# Antibody mutations against a Tessaracoccus fibronectin type-III domain-containing protein

Target sequence: MSGFKTQLSRLTRLPWCCRPPAAPSGLTATPGGGSAEVQVTWDPLAASASVAHYRVYRRKTTGQFDLLAVVTADALGLLEPGRLGVVDAPDYWPWPSGGDPSAERCYAVSAVSTRGLEGPMSGLACALPL

Starting antibody Fv, with each chain numbered sequentially: VH: QVQLVQSGAEVKKPGSSVKVSCKASGGPFGRMYISWVRQAPGQGLEWMGGILISSGTANYAQKFQGRVTITADESTSTAYMELSSLRSEDTAVYYCARGDQDLLNFEFWGQGTLVTVSS VL: DIQMTQSPSSLSASVGDRVTITCRASQSDYGVTNWYQQKPGKAPKLLIYAADELESGVPSRFSGSGSGTDFTLTISSLQPEDFATYYCQQGSSSLSTFGQGTKVEIK

Folding the sequences together gives this model.
Amino acid sequence: MSGFKTQLSRLTRLPWCCRPPAAPSGLTATPGGGSAEVQVTWDPLAASASVAHYRVYRRKTTGQFDLLAVVTADALGLLEPGRLGVVDAPDYWPWPSGGDPSAERCYAVSAVSTRGLEGPMSGLACALPL
Amino acid sequence: QVQLVQSGAEVKKPGSSVKVSCKASGGPFGRMYISWVRQAPGQGLEWMGGILISSGTANYAQKFQGRVTITADESTSTAYMELSSLRSEDTAVYYCARGDQDLLNFEFWGQGTLVTVSS
Amino acid sequence: DIQMTQSPSSLSASVGDRVTITCRASQSDYGVTNWYQQKPGKAPKLLIYAADELESGVPSRFSGSGSGTDFTLTISSLQPEDFATYYCQQGSSSLSTFGQGTKVEIK
């Protein structure tokens, strides 16, 4: 009788739209060319995923994430051929209160569809800036 | 703190050009994205274009393509916007704004430069 | 270039009212939607970024929502200092477009 219950559960669900995009893959964090810089790059999802943009998160010492950047498709290849990315660098000195620009930084990226659905975060990528 | 200080007000004749400067301080100029936004009297905001200082790449709104040139001088931490073939409709306050390329918004604004085009 | 259409173009409301301003993109959301407040004689001030993130120092009565082509700015309880013009803006890594603005007048 397990198949009967399972099929009834599925009949009450109505997925009318595209699913949220998958987690991005190939996330890499490397020290940038400048002091306190980290270059974060990843592979774009396939065109069929209908991604509008990517949200780049940086993990705080508390373990929670801050939105660091939003990257749109027109940034493809700017940092690395065939990849999307951003450079995490201080915009001014001192860094915001409680920040250490020389500490290890960890990042995750999610994709947001053209319908505004945000998918799951990627795995973490971490780097120690120079 | 990031600050953007613009050149002073200008009065121009139709058919001439104007070049407005925007001096940045309080942060590394070479990583900035500087945009130009104008506002005619009683009208809304119009994005004109912007420049990513690190690459020197400028992008322009379609309406201004061919009339606006945006440049930067890293040695003086100054961005420039030049608008040519001026018309009376170009009378406006011209703002520079630091685009947060990471968040695609405008967090810091200059004080604005009034450009008046009159015969 | 993407067009951003705001509605309404102006409104009048009383202190304490809930105010909603909408913004519609002409194409699917390729960029990021932000909201600004501008008072007379002043440069615009960022309120909301990335559709729904509140800028530091902005009162919590301001909120943003939306996705795809439709975005909203809400003021949950209008205050006298909220008399201003509000703009939506959509930005990509290379281009930006403002809505035409919504003037909010306090009765």

All structures here, and every verdict on whether binding rises, falls or holds, are computed rather than measured.

## Trial 1

Q: Does heavy-chain P to N at position 28 cost any predicted binding?

A: No, predicted binding improves, and this variant becomes the baseline, the design that subsequent mutations build on. In CDR-H1, P28 rests against target D91, whereas N28 only grazes target E37, P90 and D91. The contacts do not explain the gain, though removing proline may relax the loop.

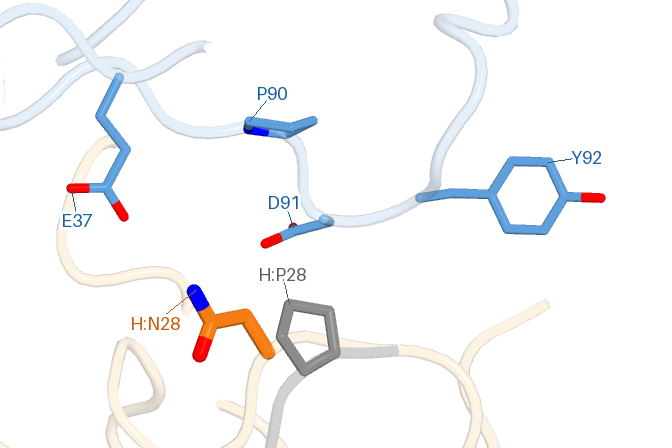
Heavy-chain P to N at position 28 near target E37, P90, D91 and Y92, with the old side chain gray, the new one orange and target residues blue. Throughout, dashed lines are the polar contacts of just the one model drawn; the description keeps to bonds found in a majority of the models.

## Trial 2

Q: Is a predicted improvement to be had from heavy-chain G to E at position 26 and R to Y at position 98, with light-chain S to G at position 92?

A: No, it is a large step backward, and the baseline stays. The variant cannot be placed reliably on the target. In the baseline, heavy-chain G26 skims target D91 and Y92, heavy-chain R98 forms a salt bridge with D91, and light-chain S92 touches target T72 and hydrogen-bonds to D74. The mutations put an acid near D91 and remove both bonding side chains, but their effects cannot be separated.

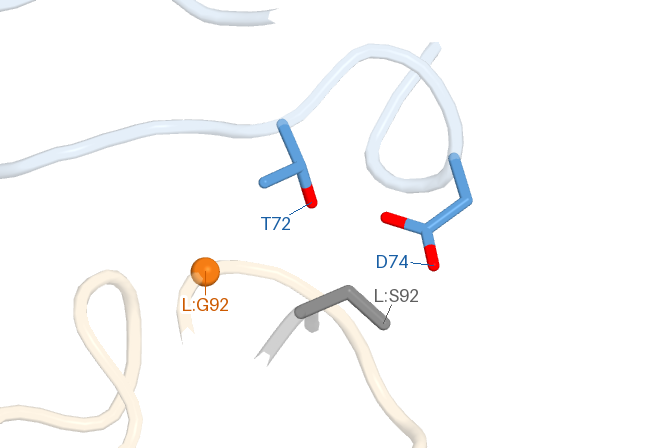
Light-chain S to G at position 92, overlaid on the baseline pose beside target T72 and D74.

## Trial 3

Q: With heavy-chain Q to R at position 101 and D to L at position 102, plus light-chain G to R at position 91, is the antibody a weaker or stronger predicted partner?

A: Stronger, it appears, and all three carry forward. In CDR-H3, D102 rests on target V86, while L102 nestles against L68, A69, V86 and Y92 and bonds backbone to backbone with V70. Leucine plausibly suits this hydrophobic patch better than a charge, though it is not tested alone. Both new arginines are peripheral.

Light-chain G31, S67 and G68 gain hydrogen bonds to the backbones of target A52, R115 and T114, respectively. Light-chain S93 loses a hydrogen bond to T72, and the heavy-chain R98 salt bridge goes too, so that bridge seems dispensable.

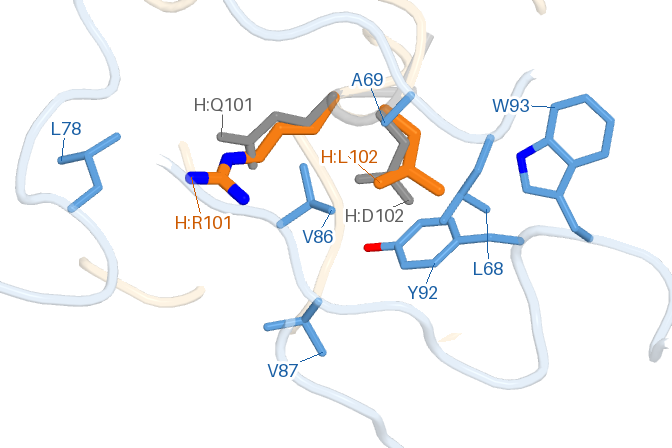
Heavy-chain D to L at position 102 and Q to R at position 101, with target L68, A69, V86 and Y92 among the surrounding residues.

## Trial 4

Q: Is there a predicted cost to light-chain S to R at position 28?

A: No, predicted binding holds, and the baseline is unchanged. This CDR-L1 serine hardly reaches target T114. Arginine lies against T114 but also approaches target R115, so repulsion may offset the extra contact.

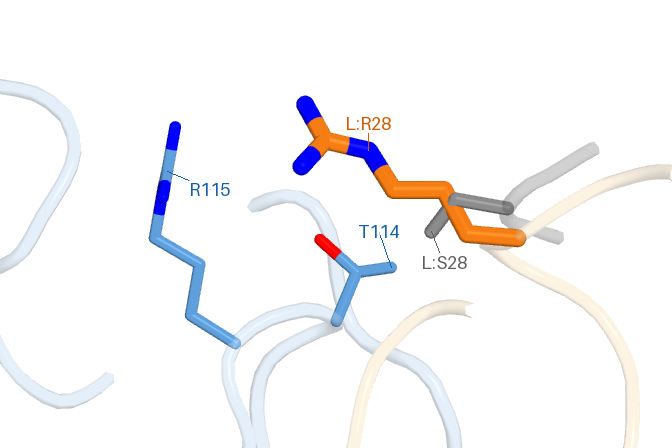
Light-chain S to R at position 28 beside target T114 and R115.

## Trial 5

Q: Are heavy-chain R to N at position 98 and light-chain G to A at position 31 and L to D at position 95 predicted to improve on the baseline?

A: No, they are a step backward and are dropped. Heavy-chain 98 and light-chain 95 go from marginal contact to nothing steady. In CDR-L1, G31 hydrogen-bonds through its backbone to target A52 and H53, while A31 merely brushes them. Light-chain G68 also loses its bond to T114, though light-chain S93 gains one to D74. The lost backbone bonds are a plausible cause, but no mutation is isolated.

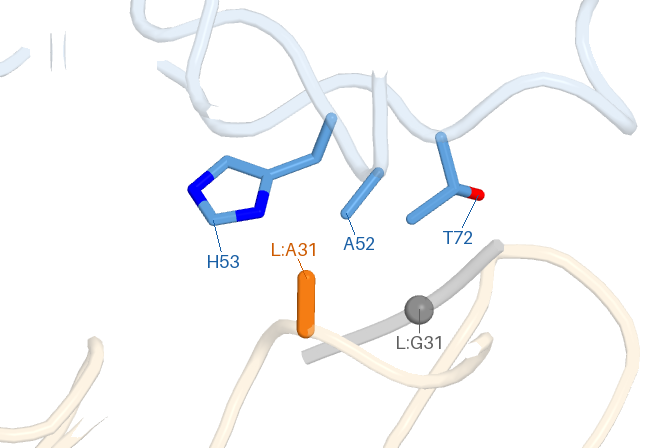
Light-chain G to A at position 31 near target A52, H53 and T72.

## Trial 6

Q: Does light-chain S to L at position 93 make a weaker or stronger partner in the prediction?

A: Stronger, it appears, and L93 joins the baseline. Both residues at this CDR-L3 position make backbone hydrogen bonds to target T72 and D74 and lie against D74 and A75, in a short helix. Leucine probably covers that surface more fully while preserving the bonds. Light-chain Y30 also gains contact with T72.

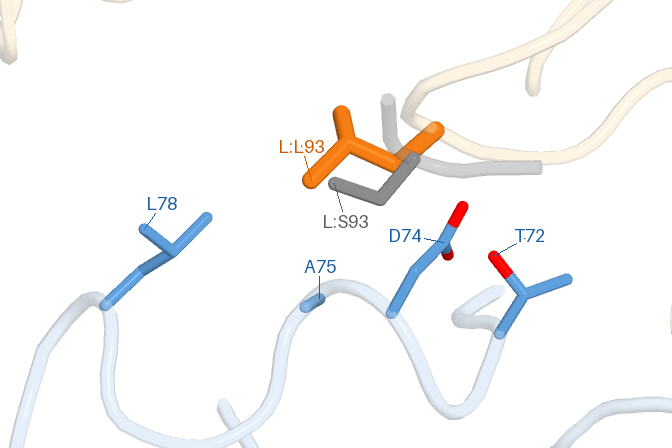
Light-chain S to L at position 93 with target T72, D74, A75 and L78.

## Trial 7

Q: Does light-chain G to S at position 31 cost anything in modelled binding?

A: Yes, modelled binding is lost, so G31 stays. Serine keeps the backbone bond to target H53 but loses the one to A52, and light-chain Y30 comes away from T72 and D74. Light-chain A50 and D52 gain a hydrogen bond and a salt bridge to target R55, apparently without compensating. A side chain at 31 may fit poorly while the bulky Y30 sits next door.

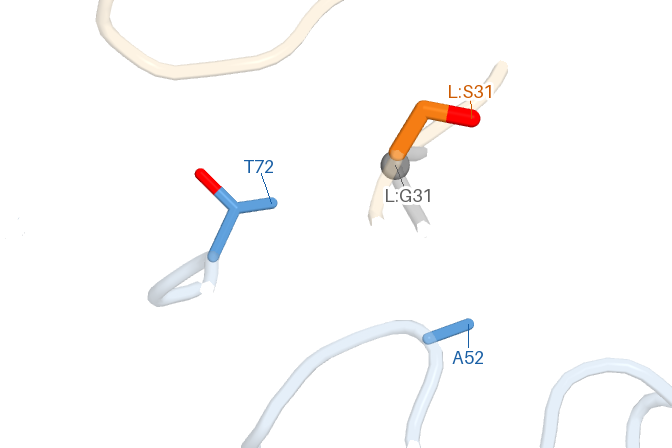
Light-chain G to S at position 31 near target A52 and T72.

## Trial 8

Q: Is an improvement predicted for heavy-chain D to S at position 100 with light-chain S to D at position 28, V to E at position 32 and S to G at position 92?

A: No, the prediction is far worse, with no dependable bound arrangement, and none is kept. Heavy-chain D100 and light-chain S28 are marginal in the baseline. Light-chain V32, however, sits against target H53 and V70, where a charge may be hard to bury. Glycine at 92 again removes the hydroxyl that bonds to target D74. Both are suspects, and neither is tested alone.

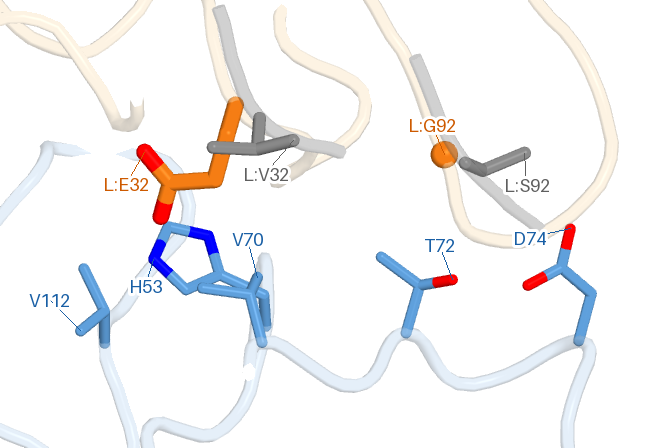
Light-chain V to E at position 32 and S to G at position 92, overlaid on the baseline pose near target H53, V70, T72 and D74.

## Trial 9

Q: Do light-chain G to S at position 31, E to I at position 53 and S to N at position 92 make a weaker or stronger predicted partner?

A: Weaker, it appears, and the baseline stands. S31 loses glycine's backbone bonds to target A52 and H53. In CDR-L2, I53 keeps contact with target L67 but gives up glutamate's salt bridge to R55, which light-chain D52 takes over. N92 touches target T72 and D74 without serine's hydrogen bond. Light-chain Y30 again leaves T72, echoing the change at 31 alone.

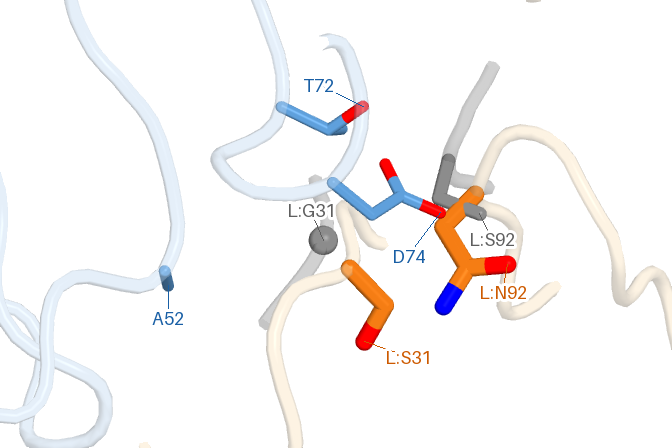
Light-chain G to S at position 31 and S to N at position 92 with target A52, T72 and D74.

## Trial 10

Q: Is predicted binding lost with heavy-chain G to D at position 99 and light-chain Y to S at position 30, G to S at position 31 and E to I at position 53?

A: No, it gains, and all four enter the baseline. Light-chain Y30 lies across target A52, T72 and D74, whereas the small S30 touches A73 and hydrogen-bonds to the backbones of A52 and A73. S31 now keeps the backbone bond to A52, though not the one to H53. I53 rests against target R55, while light-chain D52 supplies the salt bridge and A50 a backbone bond. Heavy-chain 99 has no steady contact either way.

The mutations at 31 and 53 also appear in the previous trial, so the smaller residue at 30 may be what accommodates them. That remains an inference, since positions 99 and 92 differ too.

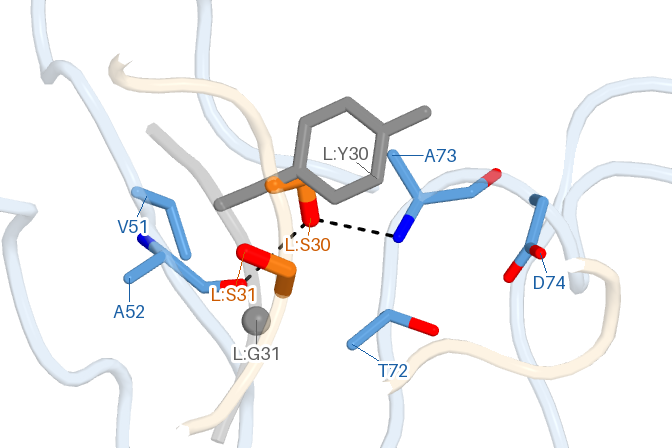
Light-chain Y to S at position 30 and G to S at position 31 with target V51, A52, T72, A73 and D74.

## Trial 11

Q: Are light-chain S to R at position 30, S to Y at position 31, Y to W at position 49 and S to K at position 94 a predicted improvement?

A: No, a step backward, and they are discarded. R30 still touches target A73 but loses serine's hydrogen bonds, and Y31 loses the backbone bond to A52. K94 keeps its backbone bond to target D74 but forms no salt bridge to replace serine's side-chain bond. Framework W49 gains contact with target L67, while heavy-chain L103 loses L67 and A69. The added bulk may prevent a close fit.

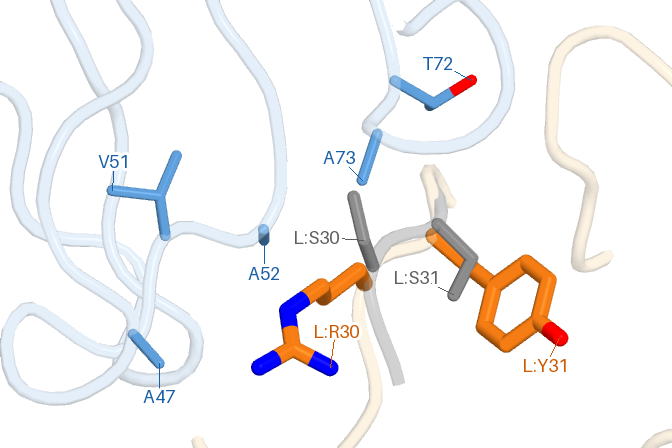
Light-chain S to R at position 30 and S to Y at position 31 near target V51, A52, T72 and A73.

## Trial 12

Q: Is the predicted partner weaker or stronger with heavy-chain I to F at position 53 and light-chain S to N at position 92 and S to L at position 94?

A: Apparently neither, so the baseline remains. Heavy-chain 53, in CDR-H2, has no steady target contact as either residue. Light-chain N92, like serine, touches target T72 and hydrogen-bonds to D74. L94 loses the side-chain bond to D74 but keeps the backbone one, suggesting that this hydroxyl is optional.

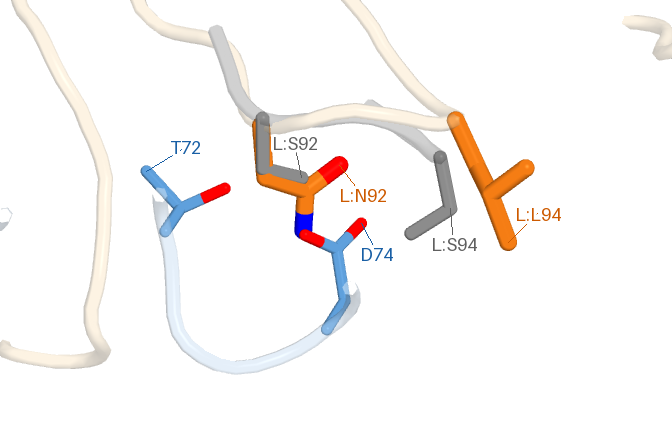
Light-chain S to N at position 92 and S to L at position 94 beside target T72 and D74.

## Trial 13

Q: Does heavy-chain G to D at position 27 cost any predicted binding?

A: No cost; predicted binding holds, and G27 stays. Glycine only skims target Y92 and aspartate makes no steady contact, so this CDR-H1 position seems to contribute little.

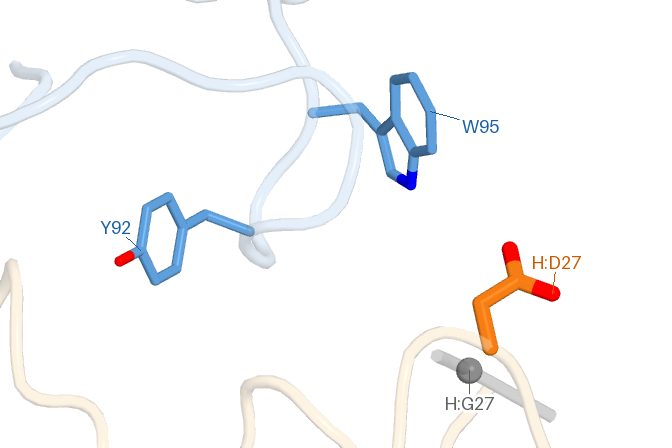
Heavy-chain G to D at position 27 with target Y92 and W95.

## Trial 14

Q: Is heavy-chain D to N at position 100 predicted to improve on the baseline?

A: No, it is roughly equal and is not adopted. This CDR-H3 aspartate has no steady partner, and asparagine only grazes target W93. The charge appears to matter little here.

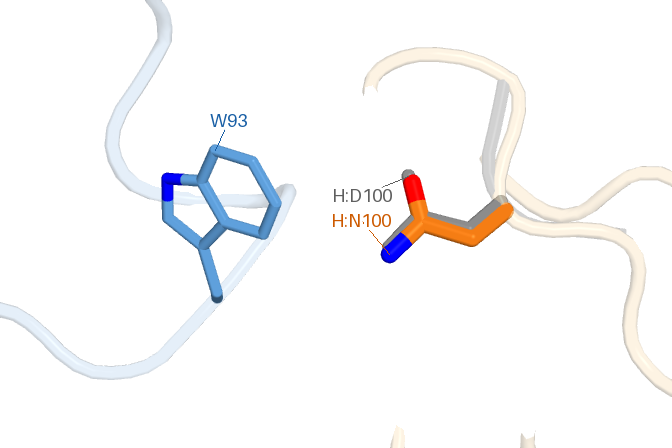
Heavy-chain D to N at position 100 near target W93.

## Trial 15

Q: Do heavy-chain L to S at position 102 and light-chain S to N at position 30, I to P at position 53 and S to F at position 94 make a weaker or stronger predicted partner?

A: Much weaker, it appears, and none carries forward. Heavy-chain S102 keeps target A69 and the V70 backbone bond but loses V86. Light-chain P53 largely withdraws from target R55, and the light-chain D52 salt bridge disappears. N30 remains well bonded, to target A52, A73 and D74, and F94 trades a side-chain hydrogen bond for contact with D74 and L78. The losses at V86 and R55 are the likelier causes, though neither is isolated.

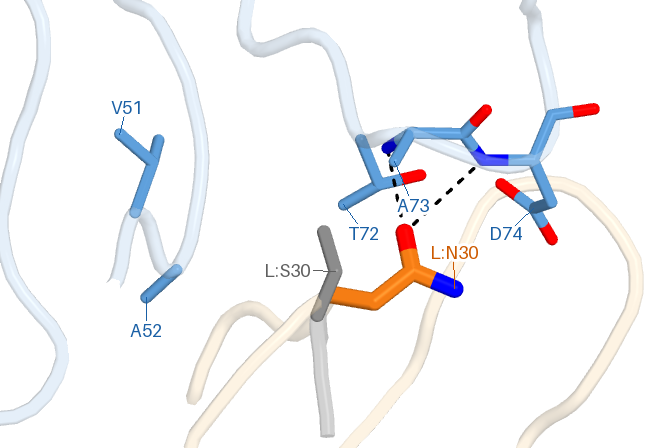
Light-chain S to N at position 30 with target V51, A52, T72, A73 and D74.

## Trial 16

Q: Does light-chain S to N at position 92, by itself, cost any predicted binding?

A: No, predicted binding holds, and S92 stays. Asparagine lies against target T72 and D74 but lacks serine's hydrogen bond to D74, and light-chain S94 loses its side-chain bond there too. The added contact may make up for those bonds.

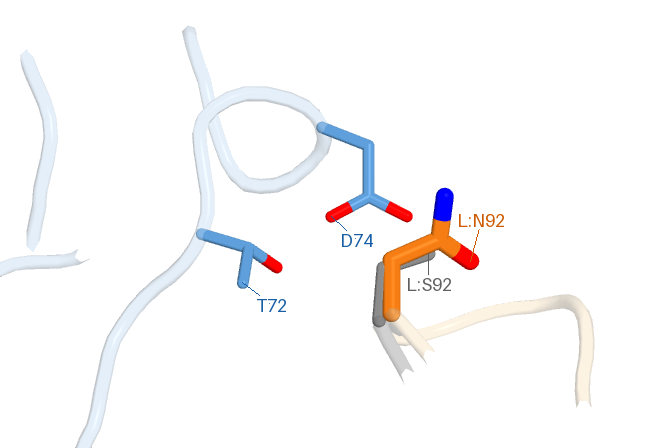
Light-chain S to N at position 92 beside target T72 and D74.

## The best design

The best design comes from trial 10. It is predicted to bind far better than the start, with a confidently modelled interface, and it keeps the mutations of trials 1, 3, 6 and 10.

Final sequence: VH: QVQLVQSGAEVKKPGSSVKVSCKASGGNFGRMYISWVRQAPGQGLEWMGGILISSGTANYAQKFQGRVTITADESTSTAYMELSSLRSEDTAVYYCARDDRLLLNFEFWGQGTLVTVSS VL: DIQMTQSPSSLSASVGDRVTITCRASQSDSSVTNWYQQKPGKAPKLLIYAADILESGVPSRFSGSGSGTDFTLTISSLQPEDFATYYCQQRSLSLSTFGQGTKVEIK

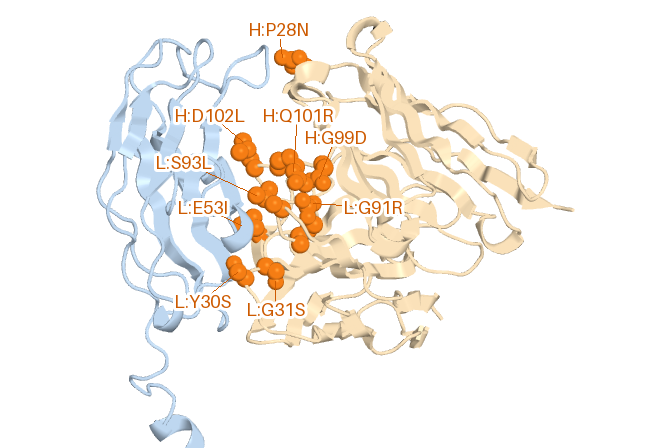
The whole final complex, with the target pale blue, the antibody pale orange and side chains that differ from the start as orange spheres.

## What this target wants

The predictions favor hydrophobic side chains on the target strands bearing L67, A69, V70 and V86, supplied by heavy-chain L102, L103 and L104. Near target A52 and A73, they favor small polar residues at light-chain 30 and 31 together, with V32 against H53. Target R55 takes a salt bridge from light-chain D52 and nonpolar contact from I53.

Around target D74 and A75, the favored arrangement is leucine at light-chain 93, backbone hydrogen bonds from 93 and 94, and serine or asparagine at 92. At the edges, heavy-chain R31 pairs with target E37 and light-chain G68 bonds to T114, while the mutations tested alone at heavy-chain 27 and 100 and light-chain 28 make little difference.

The predictions disfavor serine at light-chain 31 beside Y30. With less certainty, because these come only in combinations, they also argue against serine at heavy-chain 102 and, in the light chain, bulky residues at both 30 and 31, a charge at 32, proline at 53 and glycine at 92.